# Mutating a nanobody against a Streptomyces helicase associated domain protein

The starting design was a 122-residue nanobody, set against a largely helical face and an adjoining strand of its target, a helicase associated domain protein from Streptomyces. All structures and binding outcomes here were computed rather than measured.

Target sequence, possibly a single domain: MQLLELFLHRHGRAPTARETLRVDGDTVQIGAWLAKARTKHRADGLPDEHASLVAALFDGDWTNDTAQPVALV

Starting nanobody: QVQLQESGGGLVQPGGSLRLSCSASGSSISGALMGWYRQALGKQRELVANILSTGRTLYIDSVKGRFTISRDNAKNMVYLQMNSLKPEDTAVYFCNALYESPAIPGEYKSYWGQGTQVTVSS

Numbering runs sequentially along each chain, without an antibody scheme. Binder Leu33 (CDR1) and Leu98 (CDR3) lay against target Gln2 and Leu6, while CDR2 covered target Glu5 and His9. Binder residues 106, 108 and 110 made backbone hydrogen bonds along target Arg22 to Asp24. Binder Glu100 and Glu107 formed salt bridges with target Arg10 and Arg22, respectively.

## Ala103 to Tyr, Glu107 to Asp, Ser110 to Tyr

Against the starting design, this mutant likely tied on binding and was not kept. Asp107 preserved the salt bridge to target Arg22, Tyr110 reached target Val23, and Tyr103 found no lasting partner.

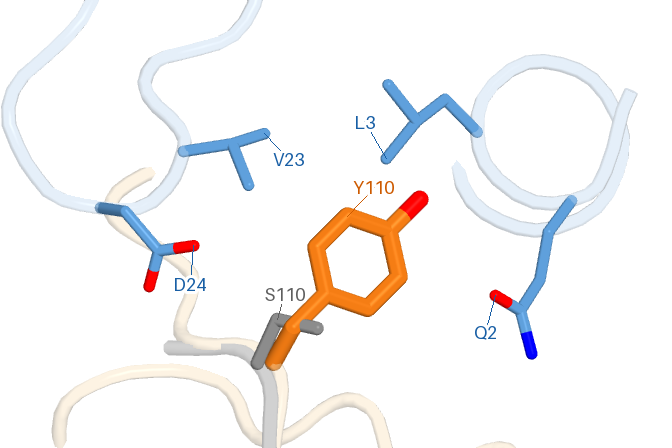
Ser110 to Tyr beside target Val23 and Asp24, with the old side chain gray, the new one orange and target residues blue. Each close-up shows one of several predicted models, with close polar atoms joined by dashes; the text counts only contacts that most of the models share.

## Leu52 to Trp, Tyr108 to Trp, Ser110 to Tyr

According to the prediction, these mutations left the binder about as good at holding the target. Trp52 hydrogen-bonded to target Glu5, Trp108 traded target Leu21 for Val23, and Tyr110 spread over target Leu3, Val23 and Asp24. Contacts lost at binder Arg56 and Gly106 may have offset these additions.

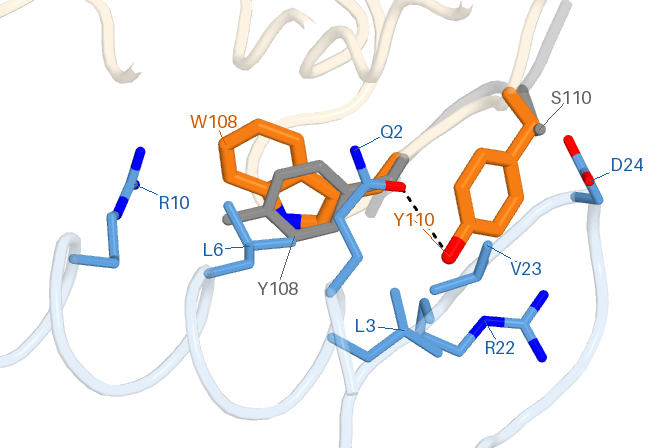
Tyr108 to Trp and Ser110 to Tyr near target Leu3, Leu6 and Val23.

## Leu33 to Asn, Leu98 to Val, Glu100 to Asp

Modeling suggested that these mutations loosened binding. The mutant could not be placed reliably. Shorter side chains may have uncovered target Leu6 or strained the salt bridge to target Arg10.

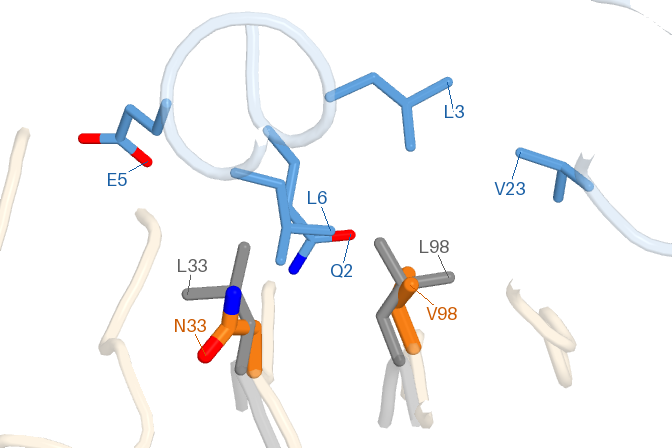
Leu98 to Val and Leu33 to Asn near target Gln2 and Leu6.

## Leu52 to Ile

If tested, Leu52 to Ile was expected to come out level with the working design. The branched isomer stayed against target Glu5 and His9 and also reached target Leu72, without evident benefit.

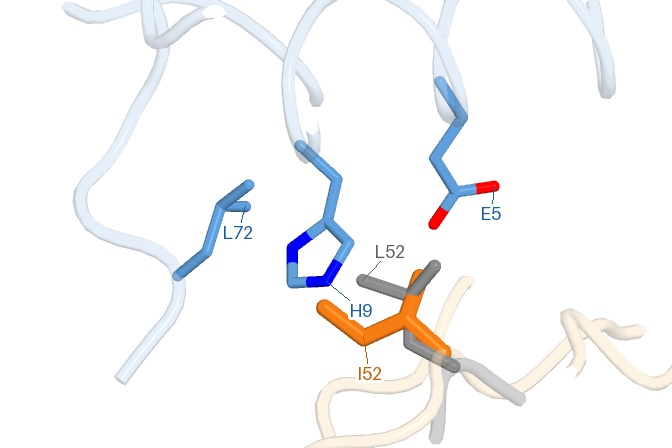
Leu52 to Ile beside target Glu5, His9 and Leu72.

## Tyr108 to Asn

In predicted binding, Tyr108 to Asn was on par with the working design. Asn108 retained the backbone pairing and hydrogen-bonded to target Arg10, while binder Glu100 lost its salt bridge and Gly106 its backbone bond. The ring appeared dispensable in this setting.

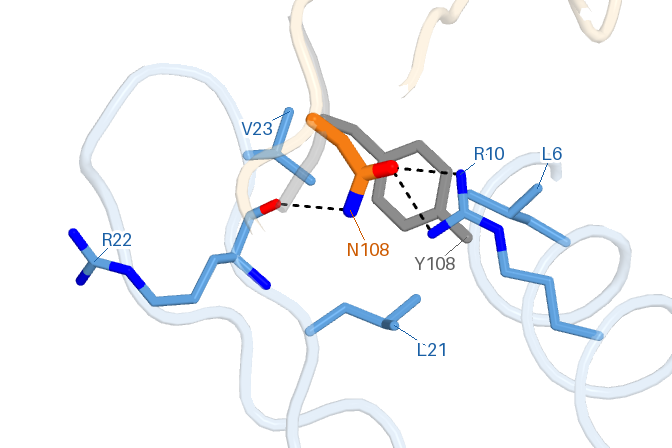
Tyr108 to Asn beside target Arg10, Arg22 and Val23.

## Leu33 to His

Against the working design, Leu33 to His likely tied on binding. His33 still met target Leu6 but left target Gln2, which also lost its hydrogen bond to binder Asn96 and gained contact with binder Asn50. The starting sequence remained the working design.

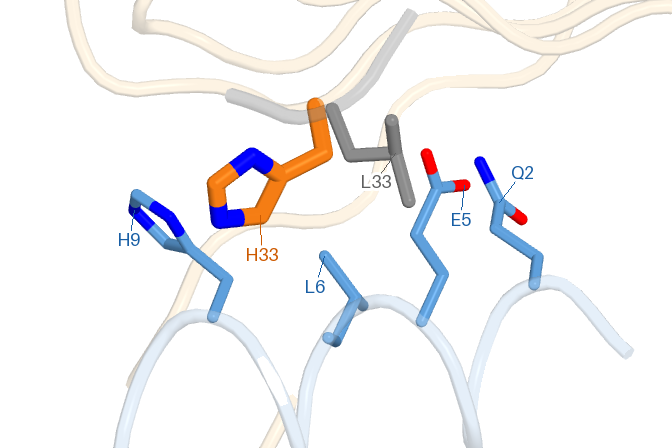
Leu33 to His near target Gln2 and Leu6.

## Leu98 to Met

According to the prediction, Leu98 to Met made the binder far better at holding the target. Met98 kept target Gln2 and Leu6 and extended to Val23. Its longer, flexible side chain probably filled the hydrophobic space between helix and strand, outweighing a lost backbone bond at binder Gly106. This mutant became the working design.

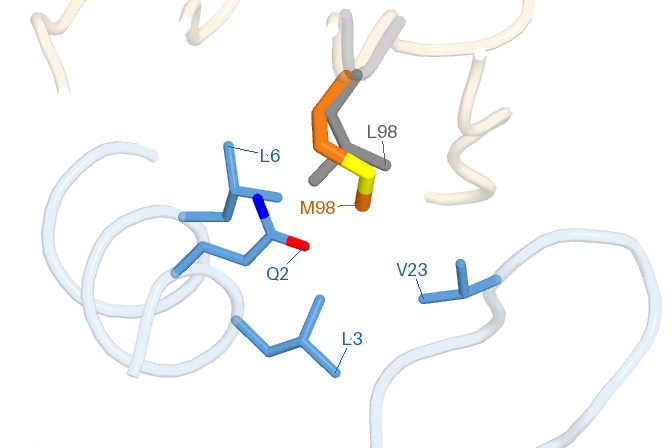
Leu98 to Met among target Gln2, Leu6 and Val23.

## Asn50 to Trp, Leu52 to Val, Gly106 to Lys

Modeling suggested that these mutations greatly loosened binding, and no dependable arrangement emerged. Binder Asn50 had hydrogen-bonded to target Glu5, a polar spot that tryptophan may have crowded, although no mutation was isolated.

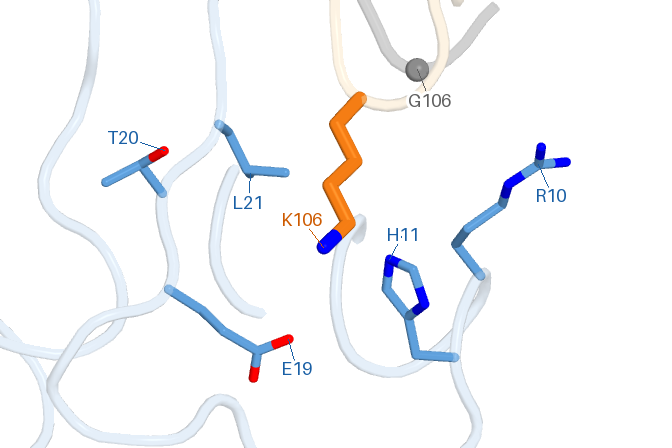
Gly106 to Lys near target Arg10, His11 and Glu19.

## Arg56 to Ala, Tyr108 to Leu, Ser110 to Arg

If tested, this mutant was expected to fall far behind the working design. Its position on the target was uncertain. Alanine could hardly replace the hold of binder Arg56 on target Val70 and the target Ala56 backbone, but the other mutations may also have contributed.

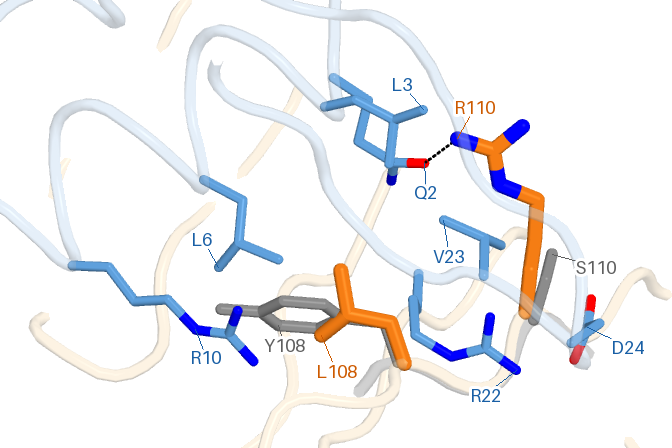
Tyr108 to Leu and Ser110 to Arg near target Leu6, Arg22 and Asp24.

## Ser110 to Leu

In predicted binding, Ser110 to Leu was inferior to the working design. The backbone bond to target Asp24 survived, and binder Met98 and Gly106 even gained contacts, so the contacts did not explain the decline.

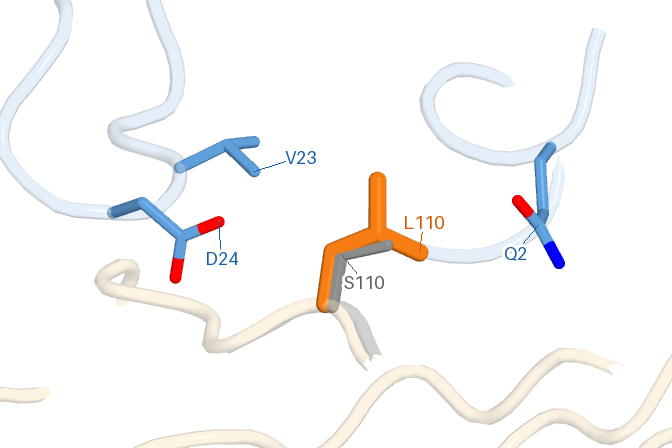
Ser110 to Leu beside target Val23 and Asp24.

## Leu33 to Tyr, Gly106 to Arg, Glu107 to Asp

Against the working design, this mutant likely lost on binding. Arg106 formed a salt bridge with target Glu19 but approached the like charge of target Arg13. Asp107 lacked the bridge to target Arg22, Tyr33 traded target Gln2 for His9, and binder Arg56 lost its contacts. Together, the costs apparently exceeded the gains.

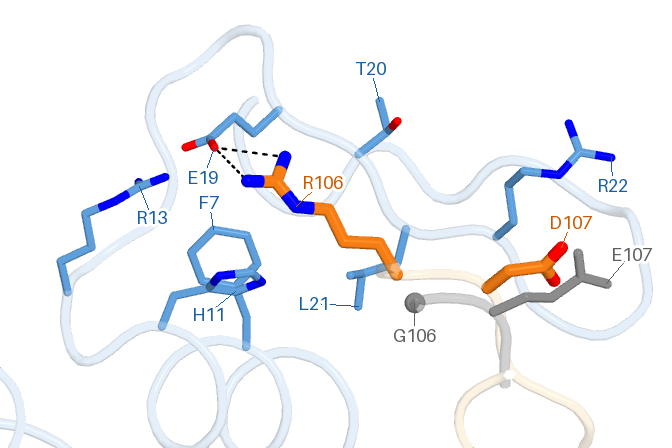
Gly106 to Arg and Glu107 to Asp near target Arg13, Glu19 and Arg22.

## Met98 to Tyr

According to the prediction, Met98 to Tyr left the hold on the target about unchanged. The ring covered target Gln2, Leu6 and Val23, as methionine had, and added Leu3. Reaching Val23 therefore seemed more important than the side chain's exact shape. The working design retained Met98.

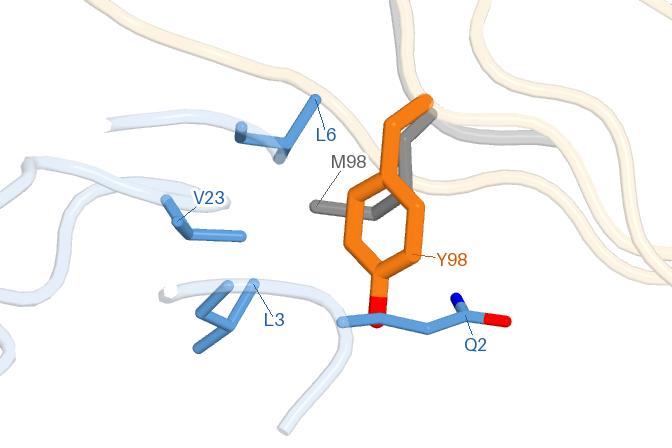
Met98 to Tyr among target Leu3, Leu6 and Val23.

## Ser53 to Asp, Met98 to Leu, Ile104 to Val

Modeling suggested that these mutations sharply loosened binding, leaving no trustworthy complex. Restoring Leu98 probably gave up the reach to target Val23. Binder Ser53 had only grazed target His9 and Ile104 had no regular partner, but their mutations could not be excluded as causes.

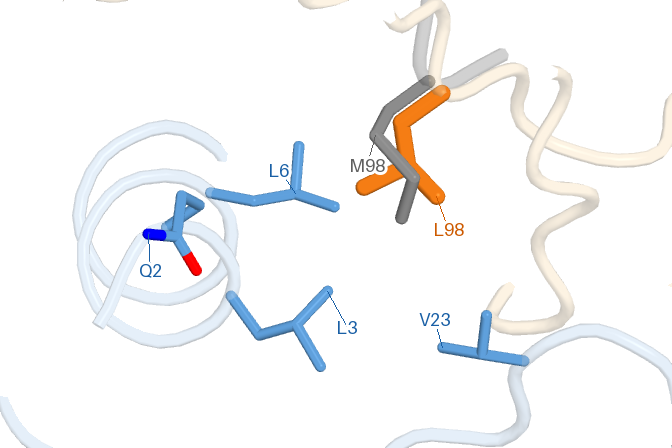
Met98 to Leu near target Leu6 and Val23.

## Tyr108 to Trp

If tested, Tyr108 to Trp was expected to trail the working design. Trp108 kept the backbone pairing and the contact with target Leu6, and added target Val23. Nothing in these contacts accounted for the loss.

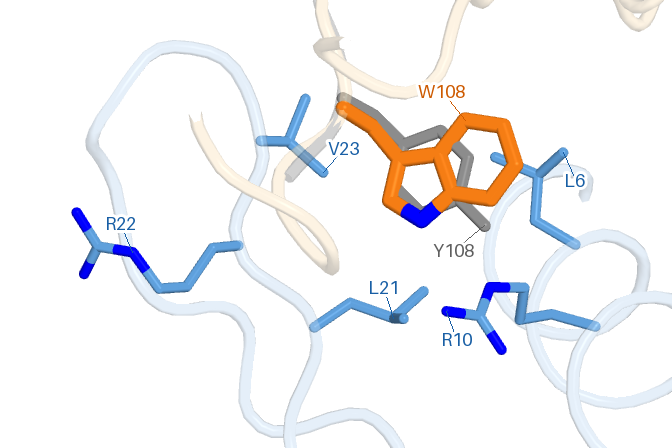
Tyr108 to Trp beside target Leu6, Arg22 and Val23.

## Leu52 to Asn, Met98 to Tyr, Ser110 to Leu

In predicted binding, this mutant was superior to the working design and replaced it. Tyr98 added target Leu3, and Leu110 kept the backbone bond to target Asp24. Where Leu52 had rested on target His9 and Leu72, Asn52 only brushed target Glu5 and His9, and neighboring binder Ser53 gained a hydrogen bond to that histidine.

Alone, Tyr98 had tied and Leu110 had lost, so the gain probably came from Asn52 or from the mutations acting together.

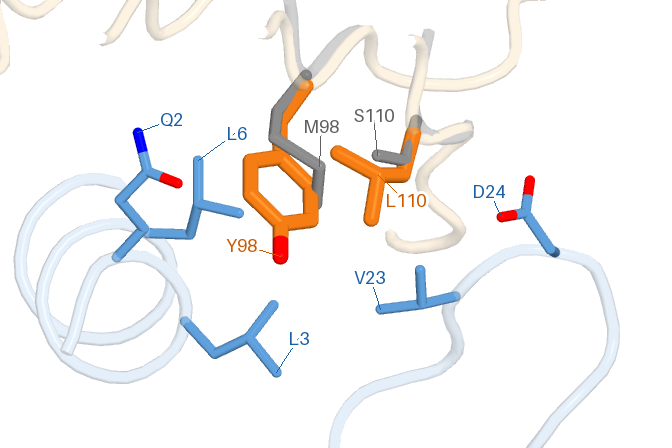
Met98 to Tyr and Ser110 to Leu near target Leu3, Val23 and Asp24.

## Gly31 to Asn, Tyr59 to Glu, Pro102 to Arg

Against the working design, this mutant likely won on binding, and all three mutations were carried forward. Positions 31 and 102 made no lasting contact before or after, and 59 still only skimmed target Leu53. Elsewhere, binder Thr54 bonded to the target Leu72 backbone and binder Tyr108 regained target Leu21, while binder Ser53 and Glu107 lost hydrogen bonds. The effect seemed indirect, and its source was unclear.

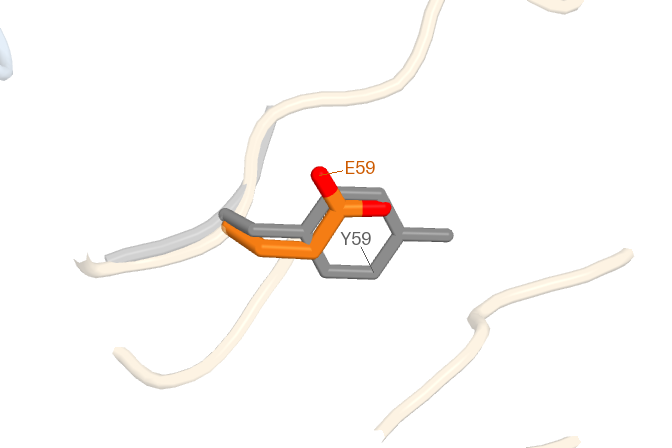
Tyr59 to Glu, with no target residue near enough to draw.

## Leu33 to Asn, Asn96 to Gln, Gly106 to Ala

According to the prediction, these mutations made the binder far worse at holding the target. Its placement was unreliable. Polar Asn33 may have weakened the packing against target Leu6, and the longer Gln96 may have disturbed the hydrogen bond to target Gln2, but neither was examined alone.

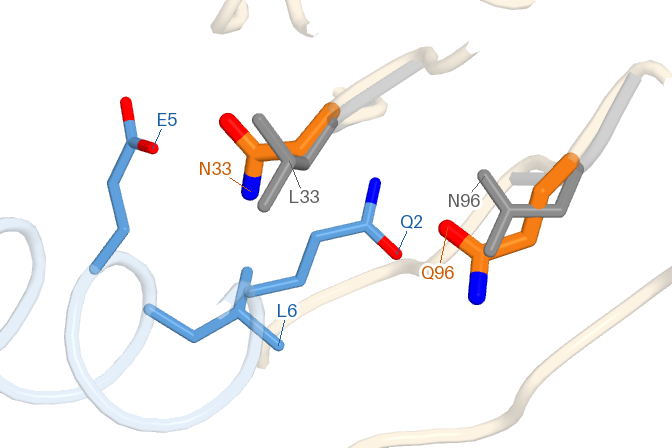
Leu33 to Asn and Asn96 to Gln, overlaid on the working design's pose near target Gln2, Glu5 and Leu6.

## The resulting design

The best design carried Gly31 to Asn, Leu52 to Asn, Tyr59 to Glu, Leu98 to Tyr, Pro102 to Arg and Ser110 to Leu. It had a confidently modeled interface and was predicted to bind far better than the start.

Final sequence: QVQLQESGGGLVQPGGSLRLSCSASGSSISNALMGWYRQALGKQRELVANINSTGRTLEIDSVKGRFTISRDNAKNMVYLQMNSLKPEDTAVYFCNAYYESRAIPGEYKLYWGQGTQVTVSS

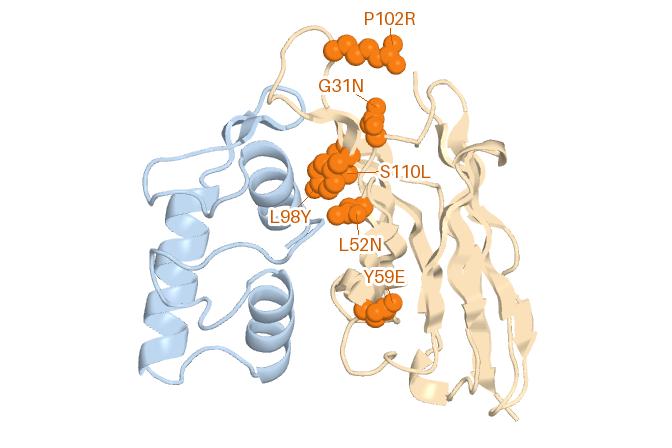
The whole final complex, with the target pale blue, the binder pale orange and side chains that differ from the start as orange spheres.

## What this target wants from a binder

Most clearly, the predictions favored a long or aromatic side chain at binder position 98, methionine or tyrosine, spanning target Gln2, Leu6 and Val23. Beside it, position 33 accepted leucine or histidine against target Leu6.

Around this core, the favored design used binder Tyr37, Asn96 and Asn50 as polar partners for target Gln2 and Glu5, and acidic residues at 100 and 107 for target Arg10 and Arg22. Small polar side chains at binder 52 and 54 bonded to the target Leu72 backbone, binder Arg56 reached target Val70, and hydrophobic binder Leu58 and Ile60 covered target Leu53.

Binder positions 108 and 110 consistently held the target through backbone bonds, and enlarging either alone weakened predicted binding. The predictions also disfavored combinations containing asparagine at 33, tryptophan at 50, alanine at 56 or a positive charge at 106, though none was isolated. Overall, they favored filling the space between the target's helix and strand while preserving the polar pairings around it.